An aspartate in a short loop between a helix and a strand is the landmark of this site, with a second aspartate right beside it. The target is a resolvase/invertase-type recombinase catalytic domain-containing protein from Labedella, and the binder is an antibody Fv. All structures and binding effects here come from computation, not experiment.

Target sequence: MAIMGYARAVGRGDALEKQIAALEAAGIDDLFVDKLGAGREGFPALTECLTSLDAGDVLTVTDIESLPRGVPALVGVIRQVRARGAHFRELSGRYDTTTARGAAFFQWIDALEQRLE

Starting design: VH: EVQLQESGPSLVKPSQTLSLTCSVTGDVSLVRHISWIRKFPGNKLEYMGYIRGDGRTGYHPSLKSRISITRDTSKNQHYLQLSSVTTEDTATYYCANSNLNYWGEGTLVTVSA VL: DIVLTQSPATLSVTPGDSVSLSCRASQSVDFNLHWYQQKSHESPRLLIKYADILNSGIPSRFSGSGSGTDFTLSINSVETEDFGMYFCQQTFQKPRTFGGGTKLEIK

Predicted complex (target, then binder):
């Protein structure tokens, strides 16, 4: 089980630095970072993080808002995590699919996708 | 706070196996991924490889046939083995965490007959 | 492998001067470029991560800029403790590689 951290620049200038510091303090195995203003489409570090997940690995963020915003984008990310047999965790503990109670998050994501129809 | 310390022989003969230990002390939860880096005479740095918290490794392609990185989680120790050494392997060897913001002190290993 | 070319190889300055060190990548590394300082008989110290983020505990006279292939480390008003070697490193593509270094020395 590898702990895979993801951070993304969202809003204020030092928010990314705070995310990185929190993830490092939580003891992650690898860190993937996307920044605004790079002049590119998409989230290349998130894509690399997702493709590197193996079964039992944990995608870890400080806040779910670090993931791409919008229900279709968020659903897409979480479904990739699940399809690889991996887990999702927010450092606060608010979302943590490694626990039996937290695993319900995947069902909530499925329900959100159905409503997009 | 976390500390990393390399240890092992400072002199190794050609064709032997270089073996080093990285010991992690303090807040060991901050260091699950260990990288090995070496600095050659002339200040050239090479990223040799890593071991993740789950035991998976990755090695520099030029070293892949000779390098082994392992760990003992019960001792908070990580090990570098480099086989069939030559004088070209003379360097200062460092262990560090994944983001290279915690480094060991480094240990000079000289390969000489 | 991505080659990082640092220039100049040696930079001689007087304390108080402001300087810029260059790192050029052979292909884009996006912003996955990090800067390290290494003084004599010490381990490398991470200064700047992801092109422009100051590492914790590093004096604010250090700053970084750039993306893609061209990167700069700037030191505003060099202090005597800043003399030593400076290395860039990319983590965009494996194997991770370092530049050849710039020696910052007293004039």
């Amino acid at each position: 089980m590898a702990i895979m951290g993801y951070a993304r620049a969202v809003g204020r200038g030092d928010a990314l630095e705070k995310q990185i510091a929190a993830l490092e303090a939580a003891g992650i195995d690898d860190l993937f970072v996307d920044k605004l203003g790079a002049g590119r489409e998409g989230f290349p570090a998130l894509t690399e993080c997702l493709t590197s997940l193996d079964a039992g690995d944990v995608l870890t963020v400080t806040d779910i808002e670090s993931l791409p915003r919008g229900v279709p984008a968020l659903v897409g990310v979480i479904r990739q995590v699940r399809a690889r047999g991996a887990h999702f965790r927010e450092l606060s503990g608010r979302y943590d699919t490694t626990t039996a109670r937290g695993a319900a998050f995947f069902q909530w994501i499925d329900a959100l996708e159905q409503r997009l129809e | 706070e976390v500390q990393l310390q390399e240890s092992g022989p400072s002199l190794v003969k050609p064709s032997q196996t270089l073996s080093l230990t990285c010991s992690v002390t303090g807040d060991v939860s901050l260091v699950r991924h260990i990288s090995w880096i070496r600095k050659f005479p002339g200040n050239k740095l090479e990223y040799m490889g890593y071991i993740r918290g789950d035991g998976r490794t990755g090695y520099h392609p030029s070293l892949k046939s000779r390098i082994s990185i392992t760990r003992d989680t019960s001792k908070n120790q990580h090990y570098l083995q480099l086989s069939s050494v030559t004088t070209e392997d003379t360097a200062t060897y460092y262990c560090a965490n994944s983001n290279l913001n915690y480094w060991g002190e480094g240990t000079l290993v000289t390969v000489s007959a | 492998d991505i080659v990082l070319t640092q220039s100049p190889a040696t930079l001689s300055v007087t304390p108080g001067d402001s300087v810029s060190l260059s790192c050029r990548a052979s292909q884009s590394v996006d912003f996955n470029l990090h800067w390290y300082q290494q003084k004599s008989h010490e381990s490398p110290r991470l200064l700047i991560k992801y092109a422009d983020i100051l590492n914790s505990g590093i004096p604010s006279r250090f700053s970084g800029s750039g993306s893609g292939t061209d990167f700069t480390l700037s030191i505003n008003s060099v202090e005597t403790e800043d003399f030593g070697m400076y290395f860039c490193q990319q983590t965009f593509q494996k194997p991770r590689t370092f530049g050849g270094g710039t020696k910052l020395e007293i004039k």

Numbering is sequential along each chain. Binder residues are labelled VH or VL, and the rest belong to the target. The landmark is Asp29, which the starting design hydrogen-bonds through VH His33 and the backbone of VH Gly53. Each round modifies the parent sequence, meaning the best design so far, and substitutions carry forward only if the variant improves on it.

Round 1 assesses VL Asp30 to Arg, and its predicted binding is stronger than that of the parent sequence. In CDR-L1, the aspartate forms a salt bridge with target Arg40, whereas the arginine lies against Pro44. Elsewhere, VH Arg32 reaches Ile3, and VH Arg52 switches its salt bridge from target Asp57 to Asp30. The benefit may come from this wider adjustment, or from adding positive charge near an acidic site. VL Arg30 is kept.

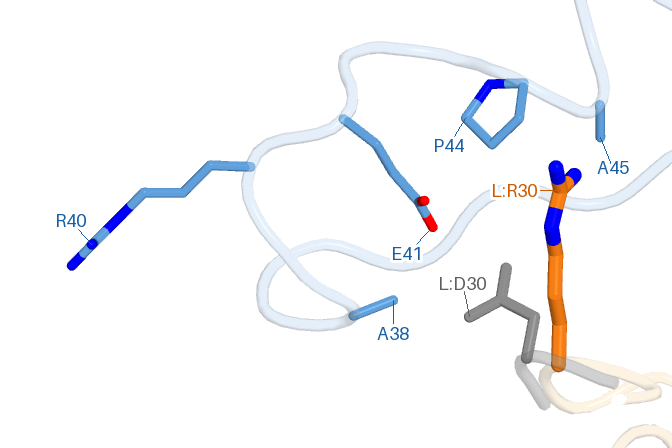
VL Asp30 to Arg near target Arg40, Glu41 and Pro44, with the old side chain gray, the new one orange and target residues blue. Dashes in these pictures mark polar contacts in a single prediction; the discussion ignores those that don't recur across predictions.

In round 2, the binder bearing VH His33 to Asn and VH Asn99 to Lys is predicted to underperform the parent sequence. Asn33 preserves the hydrogen bond to the backbone of target Asp29. In CDR-H3, however, Lys99 touches Glu24 without the asparagine's hydrogen bond and forms no salt bridge in return. That loss is a plausible cause, though the two substitutions cannot be separated.

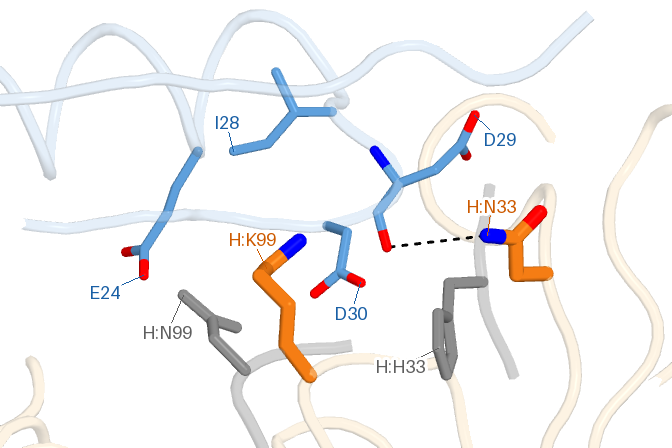
VH His33 to Asn and Asn99 to Lys, with target Glu24, Ile28, Asp29 and Asp30.

Round 3 changes VH Ser29 to Gly, and modeling suggests that the binder retains its affinity. Either residue only grazes target Gly27, so this CDR-H1 position has little to lose.

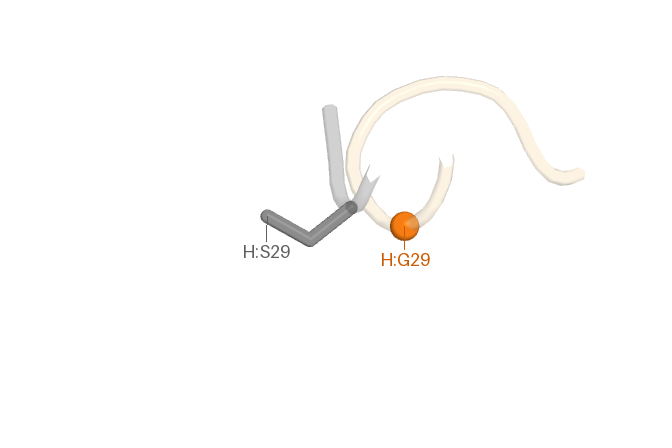
VH Ser29 to Gly, with no target residue near enough to draw.

Round 4 combines VH Asn99 to Arg with VL Arg30 to Leu, and computed binding is weaker than the parent's. VH Arg99 makes a salt bridge with target Glu24 and reaches Leu31, while VL Leu30 still meets Pro44. Yet two contacts gained in round 1 disappear, VH Arg32 with Ile3 and VH Arg52 with target Asp30. A new salt bridge does not guarantee a better interface.

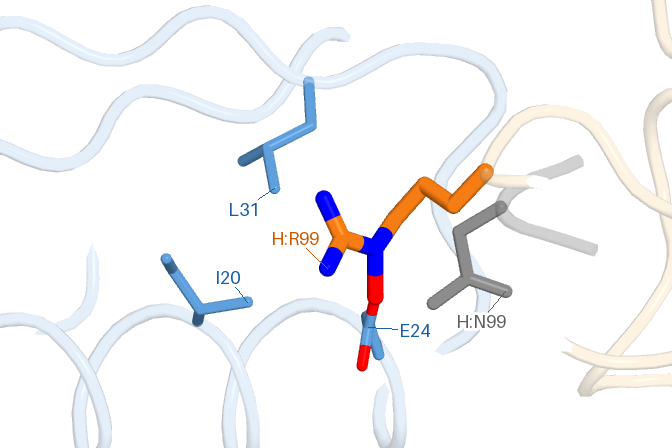
VH Asn99 to Arg, with target Ile20, Glu24 and Leu31.

In round 5, the variant with VH Leu30 to Tyr and VH Arg32 to Tyr is expected to fall short of the parent sequence. Arg32 does several jobs: it pairs with target Asp29, hydrogen-bonds to the Met1 backbone and lies along Ile3, Gly27 and Ile28. Tyr32 keeps only the Gly27 contact, and Tyr30 gives up the leucine's packing on Ala25. Losing the arginine's network with nothing in exchange probably costs more.

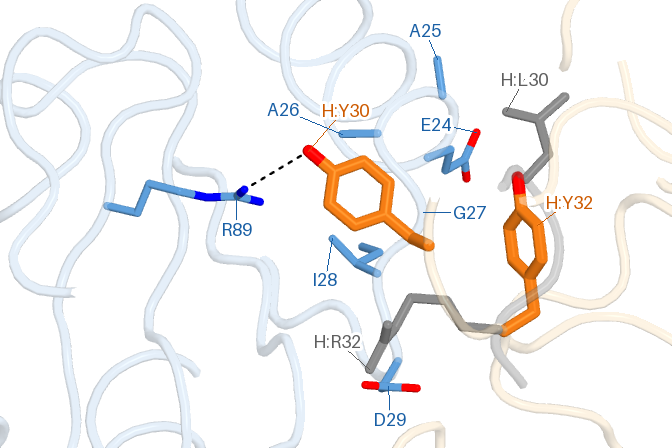
VH Leu30 to Tyr and Arg32 to Tyr, beside the target stretch from Glu24 to Asp29.

Round 6 makes VL Phe31 to Tyr, and the model leaves affinity about where it was. The phenylalanine rests against target Val33, Asp34 and Lys35. The tyrosine adds hydrogen bonds to Asp34 and to the backbones of Val33 and Lys35, which may merely repay the cost of taking polar groups out of water.

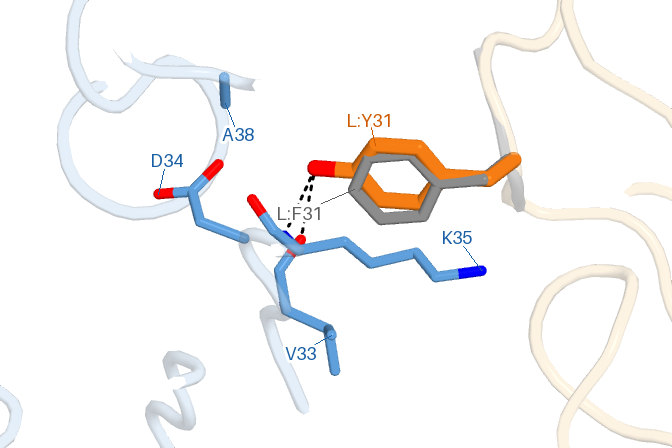
VL Phe31 to Tyr, with target Val33, Asp34, Lys35 and Ala38.

Round 7 examines VH Leu30 to Phe, whose predicted binding is on par with the parent's. Both side chains lean on target Ala25, and the larger ring finds no additional partner.

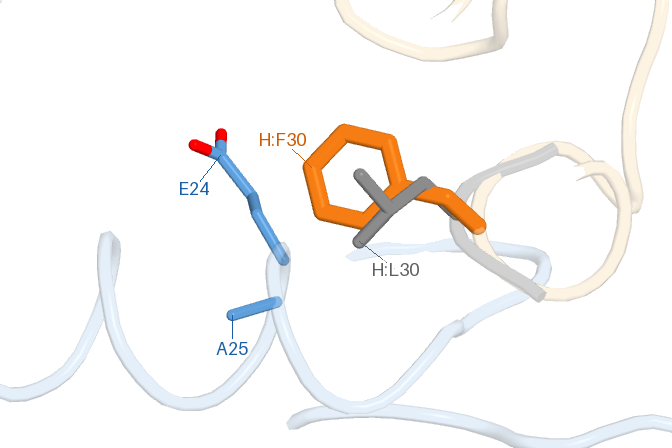
VH Leu30 to Phe, beside target Glu24 and Ala25.

In round 8, the binder carrying VH Arg32 to Gly and VH His33 to Arg is modeled to perform like the parent sequence. Glycine forfeits the Arg32 network. Arg33, however, keeps the hydrogen bond to the backbone of target Asp29 and adds a salt bridge with target Asp30, while VH Arg52 returns to Asp57. An arginine one position along seems able to compensate.

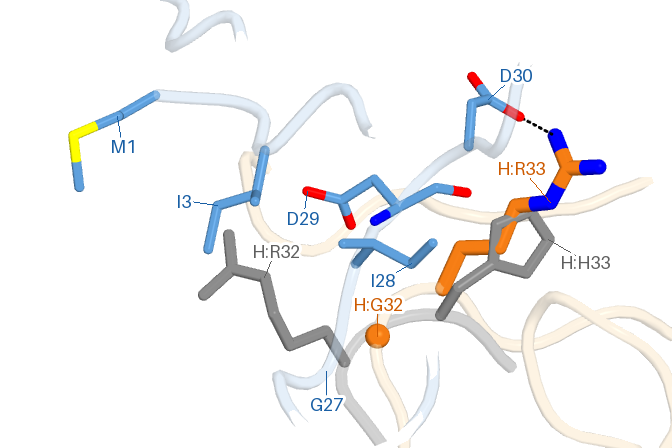
VH Arg32 to Gly and His33 to Arg, with target Met1, Ile3 and Gly27 through Asp30.

With VH Asn101 to His and VL Phe31 to His in round 9, modeling indicates that affinity is preserved. VH position 101 goes from brushing target Glu24 to having no lasting contact. VL His31 stays against Lys35 and hydrogen-bonds to the Val33 backbone, so a smaller, polar ring appears acceptable here.

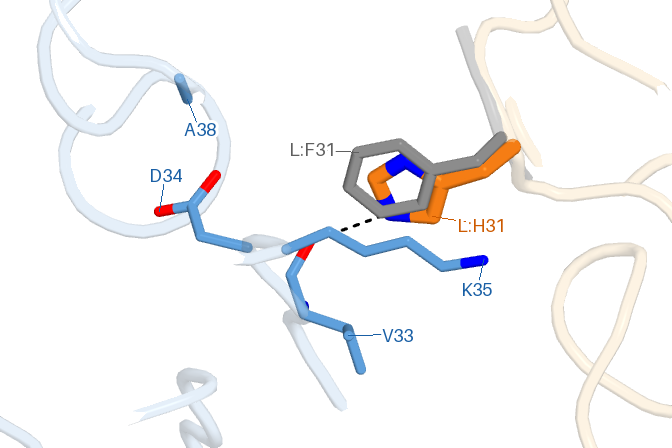
VL Phe31 to His, with target Val33, Asp34, Lys35 and Ala38.

Round 10 tests VH Asp54 to Glu, and computed binding matches that of the parent sequence. In CDR-H2, the aspartate touches target Ala2 but lies near the like charge of Asp57. Glutamate also reaches Met1, only to approach Asp29 instead. The likely repulsion is relocated rather than removed.

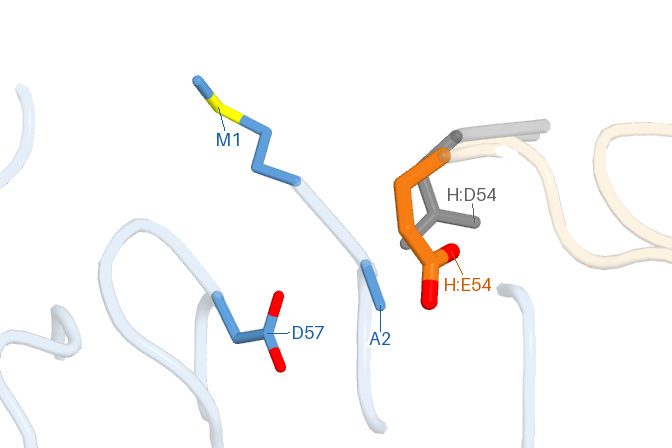
VH Asp54 to Glu, with target Met1, Ala2 and Asp57.

In round 11, the binder bearing VH Leu30 to Ala and VL Phe31 to Tyr is predicted to outperform the parent sequence. VH Ala30 only skims target Glu24, Ala25 and Gly27, VL Tyr31 hydrogen-bonds to the Val33 and Lys35 backbones, and VH His33 now packs against Asp29. The tyrosine alone makes no difference in round 6, so the alanine seems to matter, by itself or in combination. Perhaps the smaller side chain lets CDR-H1 settle better. Both substitutions join the parent sequence.

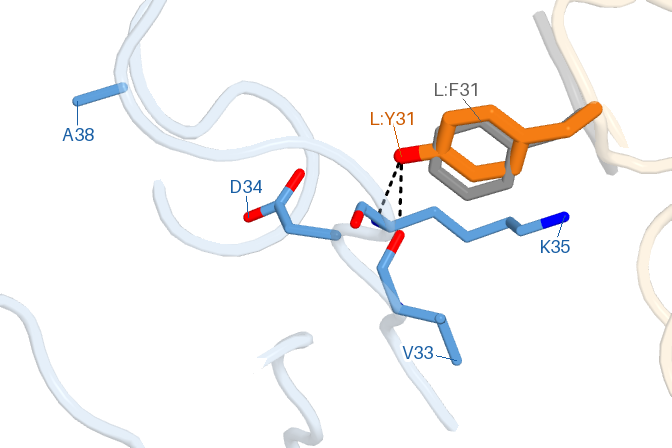
VL Phe31 to Tyr, with target Val33, Asp34, Lys35 and Ala38.

Round 12 applies VH Ser29 to Gly to this new parent, and the model finds affinity essentially unchanged. Serine and glycine alike remain at the fringe of target Ala26 and Gly27.

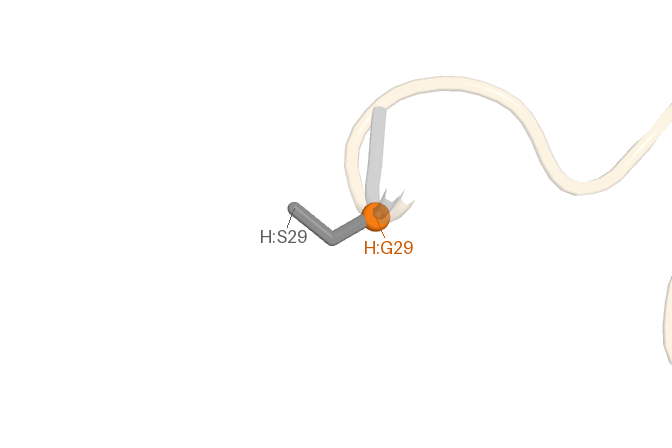
VH Ser29 to Gly, with no target residue close enough to show.

Round 13 assesses VH Ser98 to Val together with VH Asn99 to Thr, and predicted binding is stronger than the parent's. Where the serine hardly reaches the target, valine packs against Ile28 and Asp30. Threonine preserves the hydrogen bond to Glu24 and adds contact with Leu31. These compact, branched side chains plausibly fill the space better, even though VH Arg52 loses its salt bridge to target Asp30. The pair is carried forward, and the credit cannot be divided.

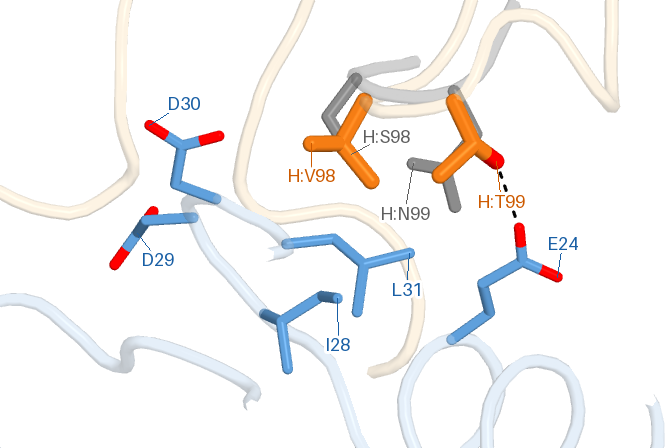
VH Ser98 to Val and Asn99 to Thr, with target Glu24 and Ile28 through Leu31.

In round 14, the variant with VH Arg32 to Phe and VL Ser56 to Val is expected to do far worse than the parent sequence. Like the earlier tyrosine, VH Phe32 retains only target Gly27, and VH Ala30, His33 and Val98 also lose packing. VL position 56 surrenders just a glancing contact with Glu17. The uncompensated loss of the arginine is again the likelier cause.

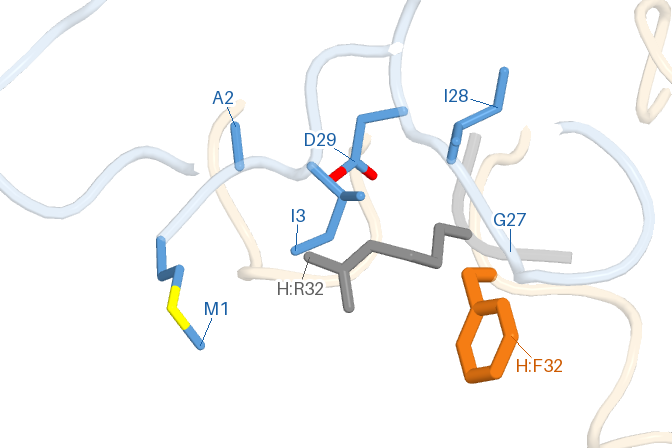
VH Arg32 to Phe, with target Met1 through Ile3 and Gly27 through Asp29.

Round 15 introduces VH Asp54 to Asn and VH Val98 to Leu, and modeling suggests that affinity holds steady. Asn54 removes the negative charge near target Asp57, and Leu98 extends its packing to Asp29, but VH Thr99 loses Leu31. The effects may be small, or they may cancel.

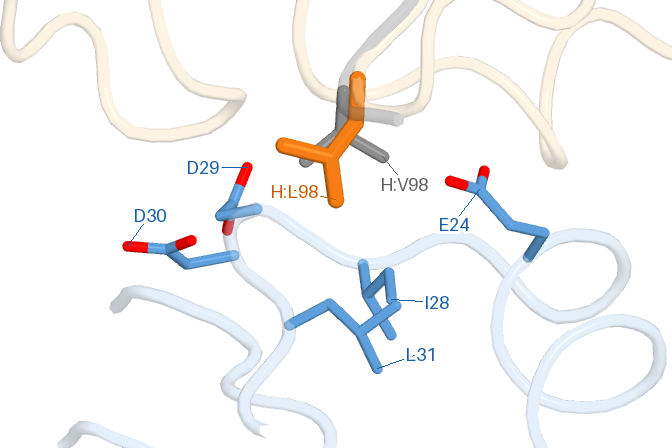
VH Val98 to Leu, with target Glu24 and Ile28 through Leu31.

Round 16 examines VH Gly53 to Asn, whose computed binding is far weaker than the parent's. The glycine backbone hydrogen-bonds to target Asp29, whereas asparagine makes no stable contact, and neighboring packing on Asp29, Ala2 and Ala25 is lost. This CDR-H2 position probably needs either the close approach or the backbone shape that glycine allows.

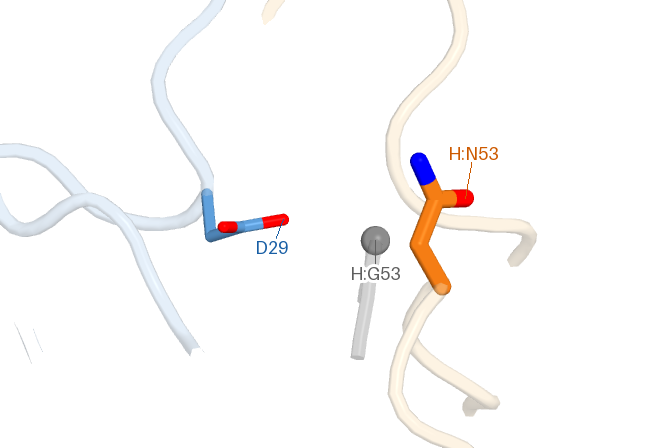
VH Gly53 to Asn, beside target Asp29.

In round 17, the binder bearing VH Thr99 to Tyr and VL Tyr50 to Arg is predicted to fall far below the parent sequence. In the parent, VH Thr99 engages target Glu24 and Leu31, while VL Tyr50 in CDR-L2 covers Ile20 and Val33 and makes a backbone hydrogen bond to Lys35. The variant cannot be placed reliably on the target, so its contacts are unknown. Crowding at VH position 99 and a charge on a hydrophobic patch are both possible causes.

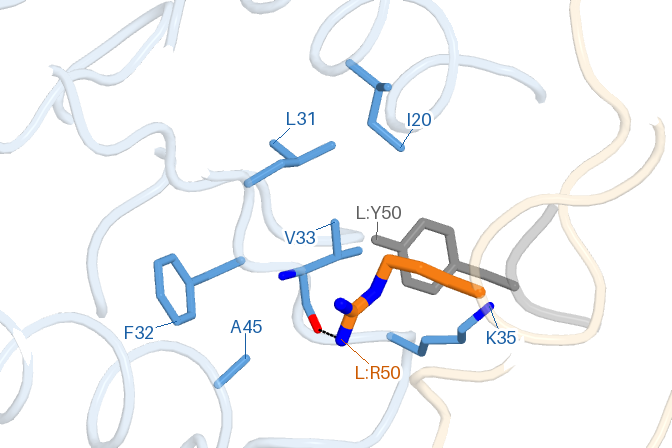
VL Tyr50 to Arg, with target Ile20, Leu31, Val33 and Lys35.

With VH Val98 to Asp and VL Arg30 to Tyr in round 18, the model shows a large loss of affinity. VH Asp98 abandons target Ile28 and brings a negative charge next to target Asp30. VL Tyr30 keeps Pro44 and adds a hydrogen bond to Glu41, but removes a positive charge. Repulsion at the acidic loop is a likely contributor, though neither substitution is tested alone.

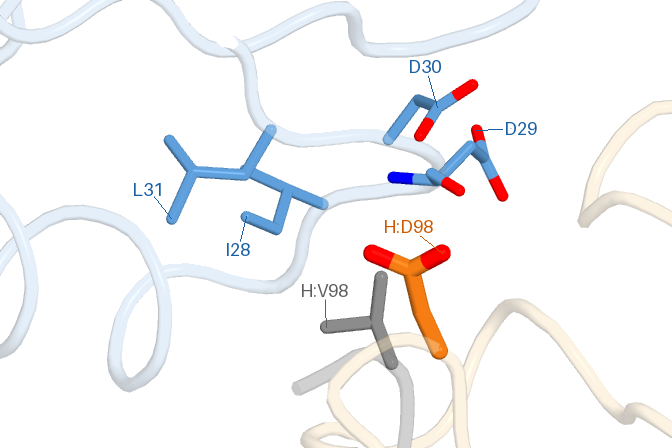
VH Val98 to Asp, with target Ile28, Asp29, Asp30 and Leu31.

The best design overall comes from round 13. It carries VH Ala30, Val98 and Thr99 with VL Arg30 and Tyr31, and is predicted to bind far better than the starting design, with a confidently modeled interface.

Final design: VH: EVQLQESGPSLVKPSQTLSLTCSVTGDVSAVRHISWIRKFPGNKLEYMGYIRGDGRTGYHPSLKSRISITRDTSKNQHYLQLSSVTTEDTATYYCANVTLNYWGEGTLVTVSA VL: DIVLTQSPATLSVTPGDSVSLSCRASQSVRYNLHWYQQKSHESPRLLIKYADILNSGIPSRFSGSGSGTDFTLSINSVETEDFGMYFCQQTFQKPRTFGGGTKLEIK

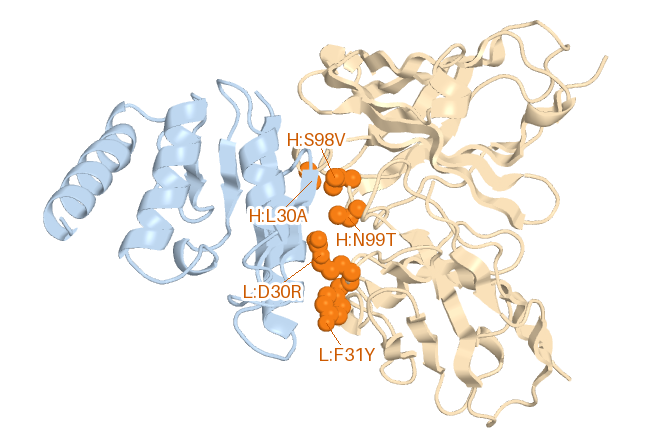
The final complex, with the target pale blue, the binder pale orange and side chains that differ from the start as orange spheres.

Against this target, the predictions favor a binder built around Asp29 and Asp30. Glycine at VH 53 offers its backbone to the former, and VL Arg96 pairs with the latter. An arginine at VH 32 suits the loop, although one at VH 33 can apparently stand in. CDR-H3 does best with a hydrophobic residue at VH 98 against target Ile28, and a small hydrogen-bonding residue at VH 99 between Glu24 and Leu31. The best design also keeps VH 30 small, arginine at VL 30, a ring at VL 31 against Lys35, and VL Tyr50 over Ile20 and Val33.

The clearest thing to avoid is a side chain at VH 53, as judged from asparagine. The predictions also disfavor aromatics at VH 32, aspartate at VH 98, long or bulky residues at VH 99, and replacing VL Arg30 or Tyr50, though these warnings rest largely on paired substitutions. VH 29, 54 and 101 tolerate the changes tried, with no predicted gain.